Nanobody variants against a Schistosoma fibronectin type-III domain-containing protein

The starting design was a 118-residue nanobody, modelled against the strands and an adjoining loop of a Schistosoma fibronectin type-III domain-containing protein. All structures and binding outcomes here were computed, not measured.

Target, possibly a single domain of the protein: VKPPECSKPTAPSTPVNIKIIIIPPESPSSKSKLHITWQQPDDIPVTNFYIELKPSNSKTWQDVSADFTITEPDAILPTDNLQEFVSYEFRVIAENEAGKSLPSIPSNSIELGRYDQRKVMIGLNKSEFRGCLSIM

Starting nanobody: QVQLVEYGGGSVQAGGYLRLSCVASGSISSIYWMGWYRQAPGKERELVASIFRNGKTDYADSVKGRFTISRDNAKNTVYLQMNSLKPEDTAVYYCAAVTEENPNVVYWGQGTQVTVSS

Modelled complex:
């Protein structure tokens, strides 16, 4: 029996359901991270994912995954190069040997520093928030 | 809004064990990430262990192999099993959580004291 004329390899489907959450800093001297997750709507194989971001007011996307190999539908991103109080959106591109998907619909925006821990934490908020320090 | 309450703190001798629990209540259907932090007197608060809803975990180097984080999603509870305790583990331990609905907001518990005497 001949191998089936296999289904022609196809580029992956566009990722969907992009979600981003903050991961709190490991210590006051470190920066928070972002956990981004998404889903593939079918079983077409994916060998790699790319993540792009932009400030919400911008039309220019930049790749922020160049230093990572991403093979699972999630990633943890550093925030070292992100500005506090700027809103960002993210999108994801899937790739296999047949090519790349279209970029996903952008995630909801997320803003570092707007979450204002002082107002929502129970019991500890006051002691933690004395301090971005009394440095001008 | 989410409330977190820690249980299980206390005093133990070096080499002993304790199990902490953190019970979440309120609008909790979407708790995505939970973690344990600790703060010893005169030191910065530090992340000890964390767990995502899917079960992926992470640990500070100082506790790897001795502490185990786990969670029971049905009870919205996270546990920290602390074995081979050292005096250096003495601290107030705090539970933290992040939800999908409020991805910019970290909820904190009030803390529970752990004291390890030599």
């Amino acid at each position: 029996v001949k191998p089936p004329e296999c289904s022609k390899p196809t580029a992956p489907s566009t990722p969907v359901n992009i979600k981003i959450i903050i991961i709190p800093p490991e210590s006051p001297s470190s920066k928070s991270k972002l956990h981004i997750t998404w889903q593939q709507p079918d079983d077409i194989p994916v060998t790699n994912f790319y993540i792009e971001l932009k400030p919400s007011n911008s039309k220019t996307w930049q790749d922020v995954s160049a230093d990572f190999t991403i093979t699972e539908p999630d990633a943890i991103l550093p925030t070292d190069n992100l500005q506090e109080f700027v809103s960002y959106e993210f999108r994801v591109i899937a790739e296999n040997e047949a090519g790349k998907s279209l970029p996903s619909i952008p995630s909801n925006s997320i803003e570092l520093g707007r979450y204002d821990q002082r107002k929502v934490m129970i019991g500890l908020n006051k002691s933690e928030f004395r301090g971005c320090l009394s440095i001008m | 809004q989410v409330q977190l309450v820690e249980y299980g703190g206390g005093s133990v001798q070096a080499g002993g064990y304790l199990r902490l629990s953190c019970v979440a209540s309120g609008s909790i259907s979407s708790i995505y990430w939970m973690g344990w932090y600790r703060q010893a007197p005169g030191k910065e608060r530090e992340l000890v262990a964390s767990i995502f809803r899917n079960g992926k975990t992470d640990y500070a180097d100082s506790v790897k192999g001795r502490f185990t984080i786990s969670r029971d999603n049905a009870k919205n509870t996270v546990y920290l099993q602390m074995n081979s305790l050292k005096p250096e583990d003495t601290a107030v331990y705090y539970c933290a959580a992040v939800t999908e609905e409020n991805p910019n907001v970290v909820y904190w518990g009030q803390g529970t004291q752990v004291t390890v005497s030599s």

Numbering is sequential along each chain, not by an antibody scheme. In CDR1, binder Tyr32 lay against target Ile21 and hydrogen-bonded to His35, while binder Trp33 covered target Ile23 and Pro24. In CDR2, Phe52 rested on target Ile23, His35 and Ile76, Lys56 formed a salt bridge with target Asp74, and Asp58 sat near the like-charged target Glu26.

In CDR3, Glu100 paired with target Lys19, while binder Val98, Pro103, Asn104 and Val106 spread over target Ile21, Ile22, Pro24 and Ile110. Framework residues Tyr37, Glu44 and Leu47 met the target loop from Pro25 to Pro28. Each variant was made from the best design so far, called the parent.

1. In the model, F52W, E100G, N104W and Y107W appeared to leave the nanobody worse at binding. Glycine removed the charge that had paired with target Lys19, and tryptophans replaced two contacting residues and binder Tyr107, which had no steady partner. The variant could not be placed reliably, so its new contacts were unknown.

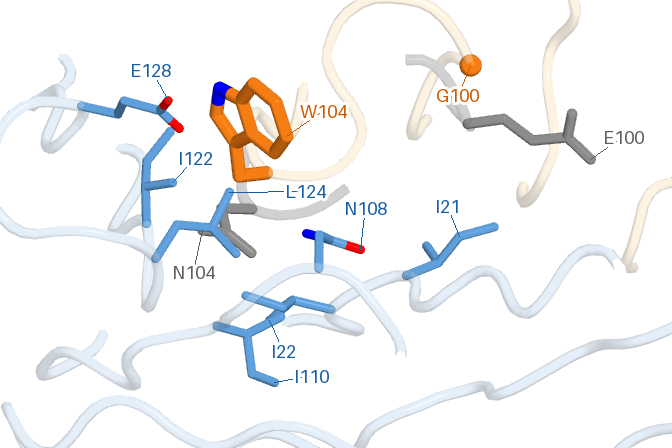
N104W and E100G near target Ile21, Ile22 and Ile110, with old side chains in gray, new ones in orange and target residues in blue. Throughout, dashed lines are the polar contacts of just the one model drawn; the text counts only contacts that most of the models share.

2. I read E100W, P103M, N104V and V106Y as a predicted loss for binding. In the parent, Pro103 had touched target Ile21 and shared a backbone hydrogen bond with Ile22. Rewriting this much of CDR3 left no dependable pose, and no single swap could be blamed.

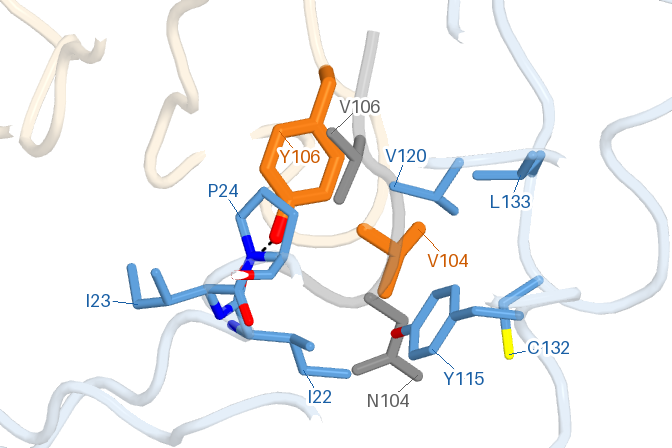
V106Y and N104V with target Ile22, Ile23, Pro24 and Tyr115.

3. In the F52Y variant, the predicted interaction was roughly preserved. Tyrosine covered target Ile23, His35 and Ile76 as phenylalanine had, suggesting that the ring did the work and the hydroxyl added little. The pose shifted, and binder Asn104 came off target Ile110. The swap was not kept.

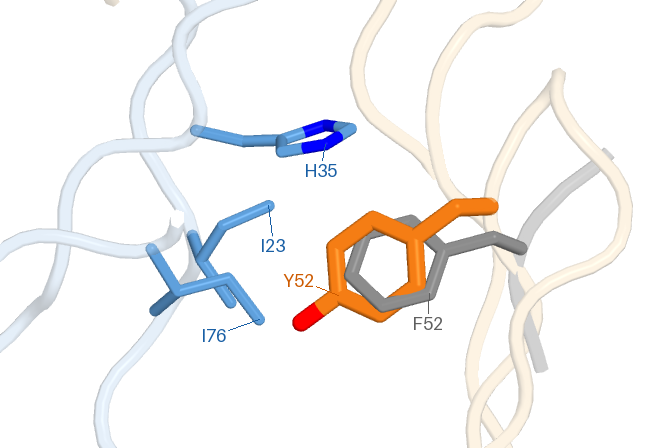
F52Y with target Ile23, His35 and Ile76.

4. With E100V applied, computed binding went down. Binder Glu100 had both rested against target Lys19 and formed a salt bridge with it. Valine could offer hydrophobic contact but no charge, so the missing ion pair was a likely cause, although the new pose was too uncertain to confirm it.

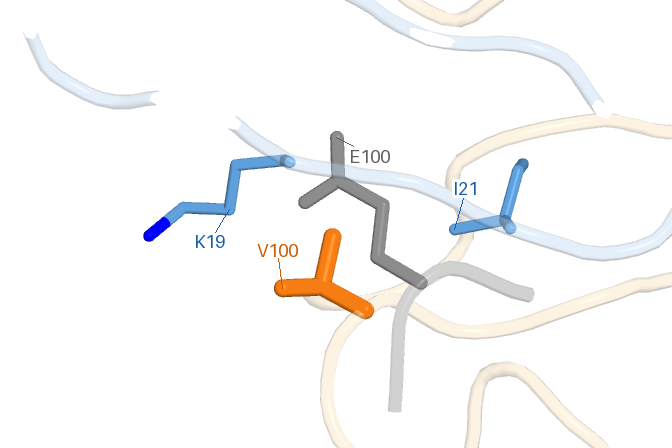
E100V with target Lys19 and Ile21.

5. Y32F, V98R, P103W and V106E appeared to make a poorer binder in the model. Phenylalanine lacked tyrosine's hydroxyl near target His35, and charged residues replaced two valines that had rested on target Pro24. Charges plausibly suited that nonpolar patch badly, but no trustworthy pose emerged to show it.

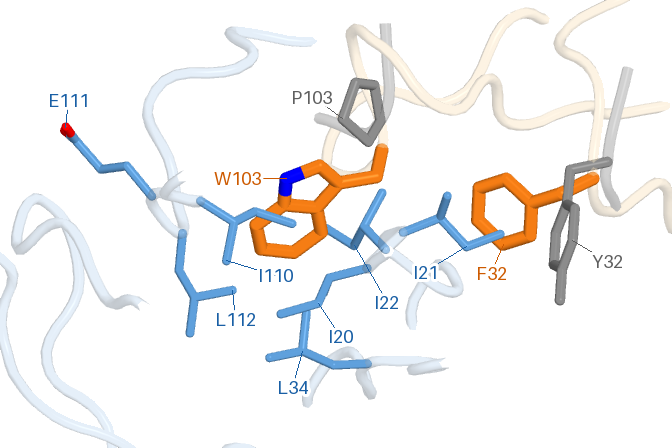
P103W and Y32F laid onto the parent's pose, with target Ile20, Ile21, Ile22 and Ile110.

6. I counted F52Y, E100S, P103D and V106I as a loss for predicted binding. The nanobody's placement became uncertain. Since F52Y alone had been tolerated, suspicion fell on the CDR3 swaps, which removed the partner of target Lys19 and put a carboxylate where proline had met target Ile21.

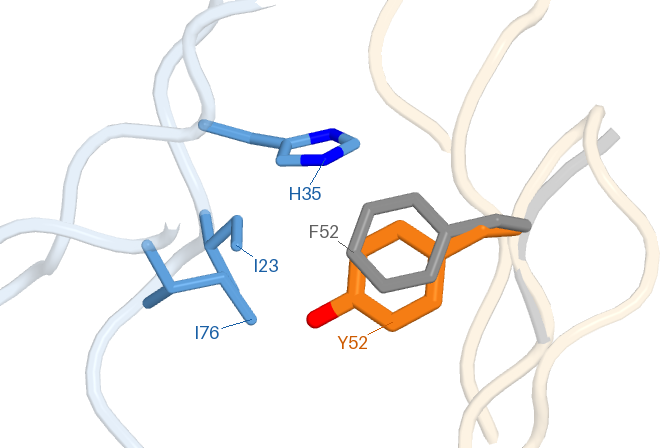
F52Y laid onto the parent's pose, with target Ile23, His35 and Ile76.

7. In the variant carrying W33L, F52W, P103R and N104Y, the modelled interaction was weakened. Both binder aromatics that had covered target Ile23 changed size, and the residues facing target Ile21 and Ile110 grew bulkier. The fit may have suffered, but there was no reliable complex to inspect.

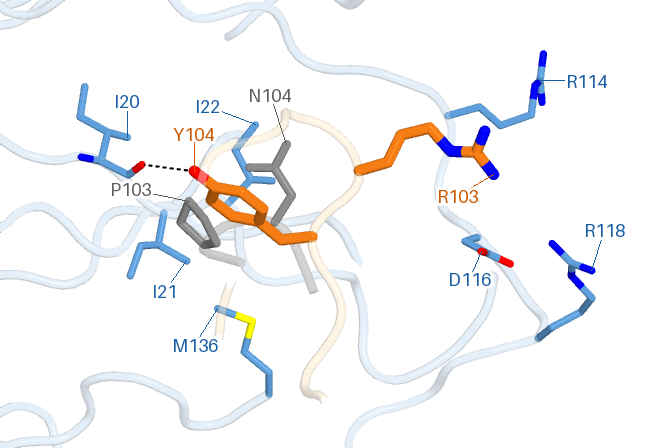
N104Y and P103R with target Ile21, Ile22, Arg114 and Asp116.

8. When K56H was introduced, expected binding fell. Binder Lys56 had reached target Asp74, whereas the histidine variant found no convincing pose. Histidine is shorter and mostly uncharged at neutral pH, so it probably could not sustain the salt bridge.

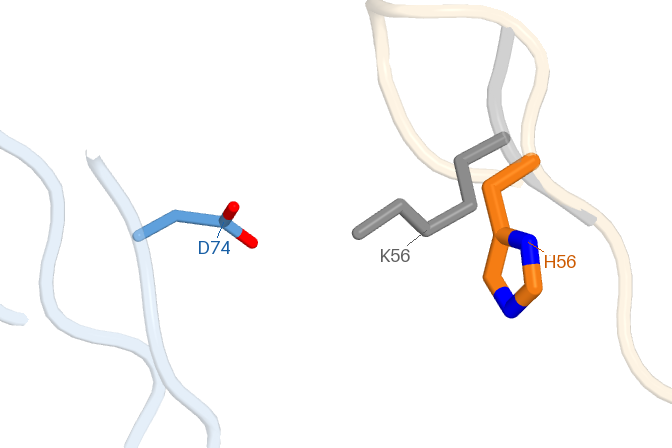
K56H with target Asp74.

9. As modelled, K56H, E100Y, P103W and N104Y seemed to leave the nanobody less able to bind. The charged partners of target Asp74 and Lys19 were both gone, and no clear pose remained. Larger aromatics in CDR3 evidently did not compensate.

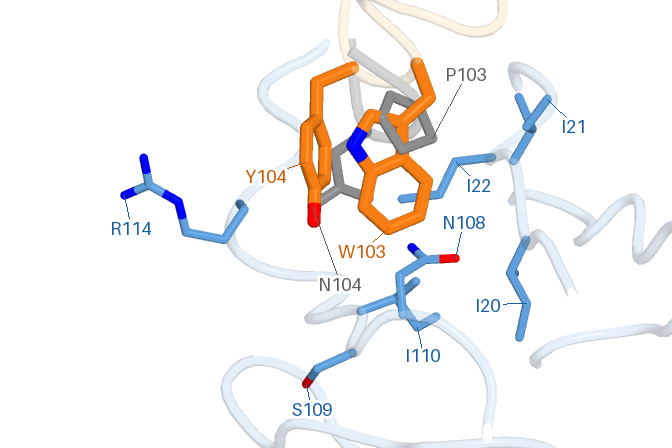
P103W and N104Y with target Ile21, Ile22, Asn108 and Ile110.

10. To my reading, V105L was a non-event for predicted binding. Binder Val105 had only grazed target Ile22 and Tyr115, and leucine, in a shifted pose, only grazed Tyr115. The extra carbon apparently found little to rest on, and the parent stayed.

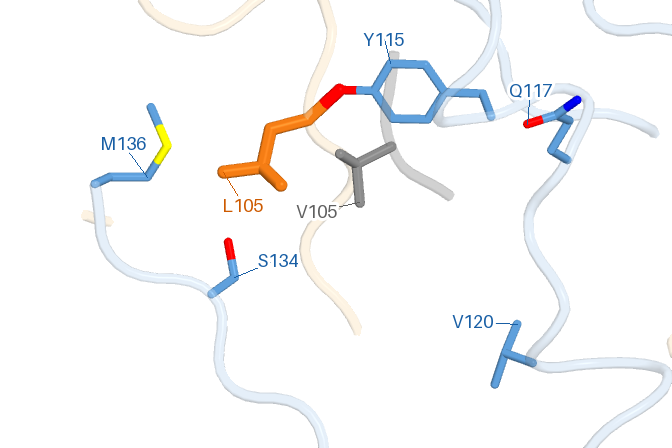
V105L with target Tyr115, Gln117 and Val120.

11. In the W33L, F52G, K56R and N104F variant, the computed interaction was weaker. Binder position 56 stayed positive, but both rings that had covered target Ile23 were removed. Lost packing was a reasonable guess, though four simultaneous swaps and an unresolved pose left the cause open.

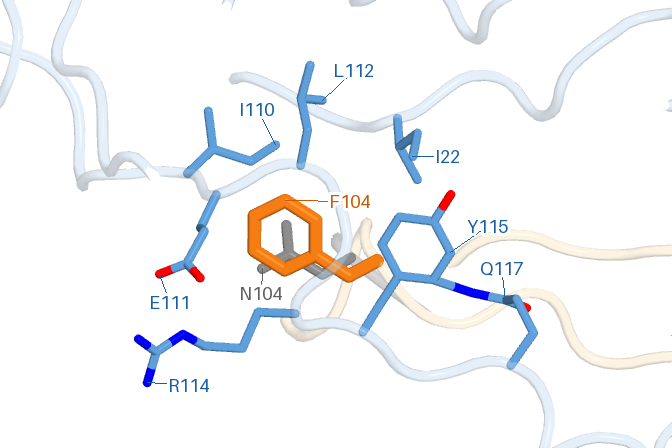
N104F laid onto the parent's pose, with target Ile22, Ile110 and Tyr115.

12. With F52Y, E100S, N104T and V106L applied, predicted binding dropped. Three swaps were fairly conservative, but serine could not replace glutamate's charge opposite target Lys19. As with every replacement of binder Glu100 so far, the complex was poorly defined. The starting design remained the parent.

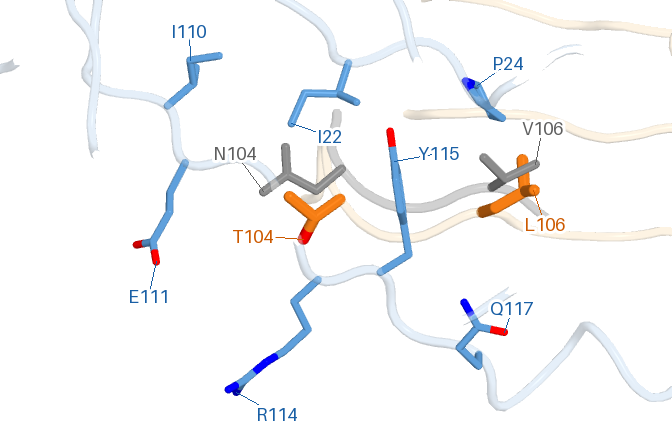
N104T and V106L with target Ile22, Pro24, Ile110 and Gln117.

13. In the model, K56R appeared to leave the nanobody better at binding. Arginine kept the salt bridge to target Asp74 and also lay against Ile76, probably helped by its longer reach and broad, flat tip. As the pose shifted, binder Asn54 gained a hydrogen bond to target Asp74, and binder Asp58 no longer sat close to target Glu26. Binder Val98 and Pro103 lost contact with target Ile21. This became the parent, showing that the company K56R kept in variant 11 had hidden a useful swap.

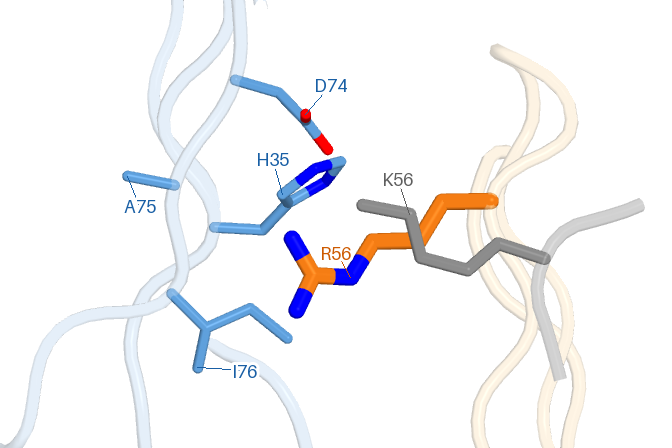
K56R with target His35, Asp74 and Ile76.

14. I read T99G, N102P, N104G and V105Q as a predicted gain for binding. None of the old residues had more than a glancing contact. Now binder Pro102 rested on target Tyr115, and the backbone of Gly104 hydrogen-bonded to target Gln117. Binder Gly99 and Gln105 only brushed target Ile21 and Tyr115, respectively. In the shifted pose, binder Pro103 regained target Ile21 and the backbone bond to Ile22, binder Tyr37 reached target Met121, and binder Glu44 lost a hydrogen bond to target Ser29. Proline and glycine may have allowed a better-fitting loop shape, but no swap was tested alone. All four were carried forward.

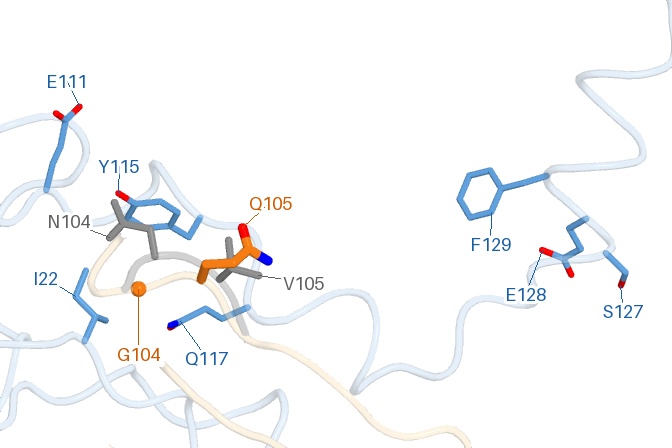
N104G and V105Q with target Ile22, Tyr115, Gln117 and Glu128.

15. In the R56L variant, the predicted interaction was greatly weakened. Leucine made no lasting contact, giving up both target Asp74 and Ile76. Binder Asn54 lost its bond to target Asp74, binder Val106 left target Gln117, and binder Asp58 was again near target Glu26. Together with the histidine result, this suggested that the site needed a long, positive side chain. Arg56 stayed.

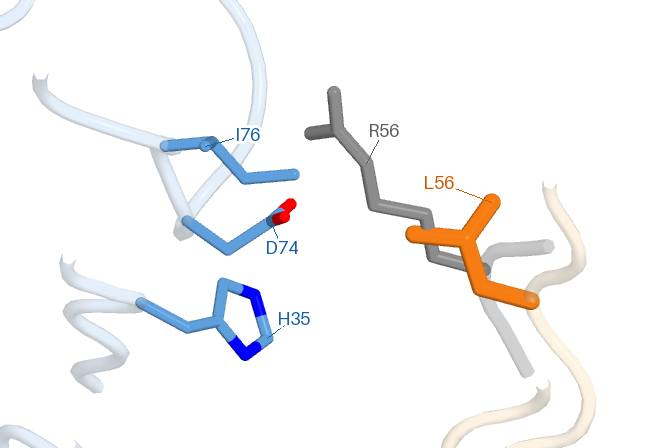
R56L with target His35, Asp74 and Ile76.

16. When P103G was applied, computed binding went down. Proline had nestled against target Ile21 and Ile110 and held the backbone bond to Ile22, whereas glycine merely skimmed Ile22 and Tyr115. The pose moved, and neighbouring CDR3 residues lost their hold on target Tyr115 and Gln117. New contacts from binder Tyr32 to target Ile23 and binder Glu44 to target Ser29 did not make up for it. The proline ring probably braced the loop as well as supplying contact, and it was retained.

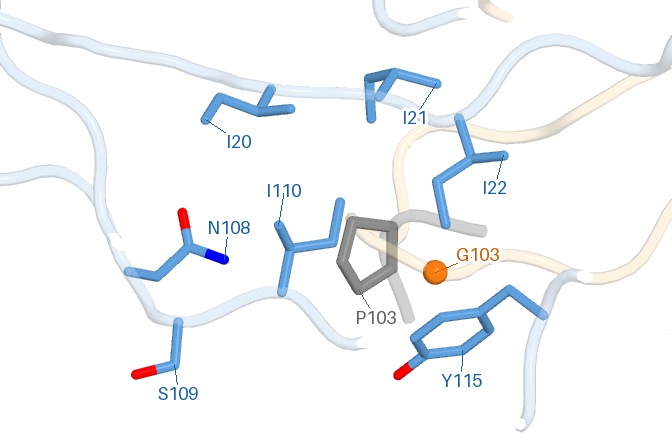
P103G with target Ile21, Ile22, Ile110 and Tyr115.

17. Y32D appeared to make a better binder in the model. In the parent, Tyr32 still touched target Ile21 but no longer hydrogen-bonded to His35. Aspartate kept the first contact and restored the second, with no other contact changes seen. Its short carboxylate side chain may have been better placed for the histidine in this pose. The swap was kept.

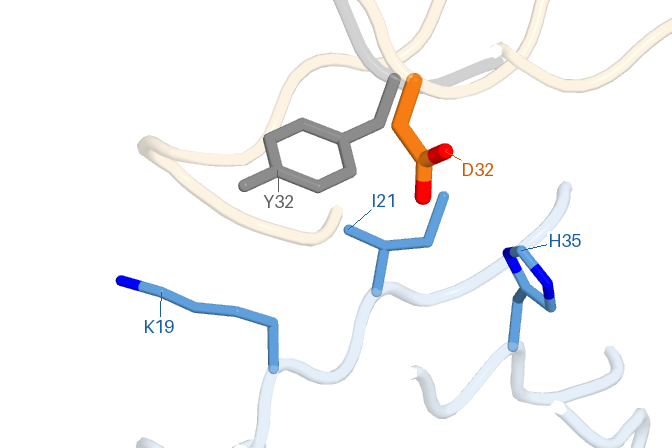
Y32D with target Lys19, Ile21 and His35.

Variant 17 was the best design overall, carrying Y32D, K56R, T99G, N102P, N104G and V105Q. It was predicted to bind far better than the starting nanobody, and its interface was modelled with confidence.

Final nanobody: QVQLVEYGGGSVQAGGYLRLSCVASGSISSIDWMGWYRQAPGKERELVASIFRNGRTDYADSVKGRFTISRDNAKNTVYLQMNSLKPEDTAVYYCAAVGEEPPGQVYWGQGTQVTVSS

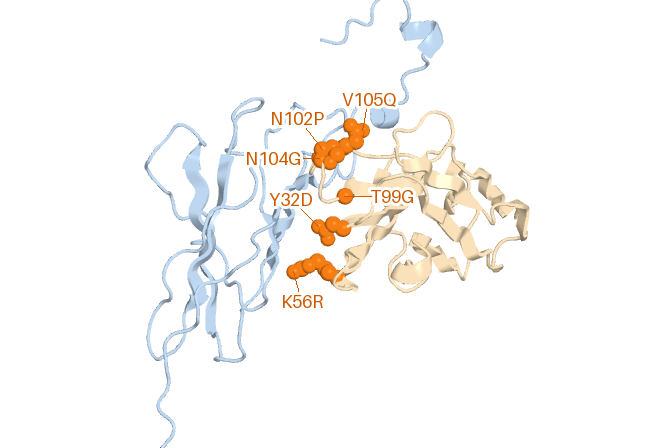
The whole final complex, with the target in pale blue, the binder in pale orange and side chains that differ from the start as orange spheres.

The predictions favored a binder that covered the target's nonpolar stretch from Ile21 to Pro24 and matched the polar groups around it. Binder Trp33, Phe52, Val98, Pro103 and Val106 supplied the cover, with tyrosine tolerated at 52 and proline preferred over glycine at 103. Target Asp74 was best served by arginine at binder position 56, supported by Asn54, and target His35 by aspartate at binder position 32. Binder Pro102 and Gly104, favored as part of a group of swaps, extended the interface to target Tyr115 and Gln117. The framework contributed too, with Tyr37, Glu44 and Leu47 on the target loop, and Tyr37, Arg45 and Trp108 on target Met121.

The predictions argued against an uncharged residue at binder position 56, against giving up Pro103, and against loading CDR3 with several bulky side chains at once. Replacing Glu100 was unfavorable in the starting design, although its salt bridge was absent from the final interface, so a contact's value is best judged in the pose at hand.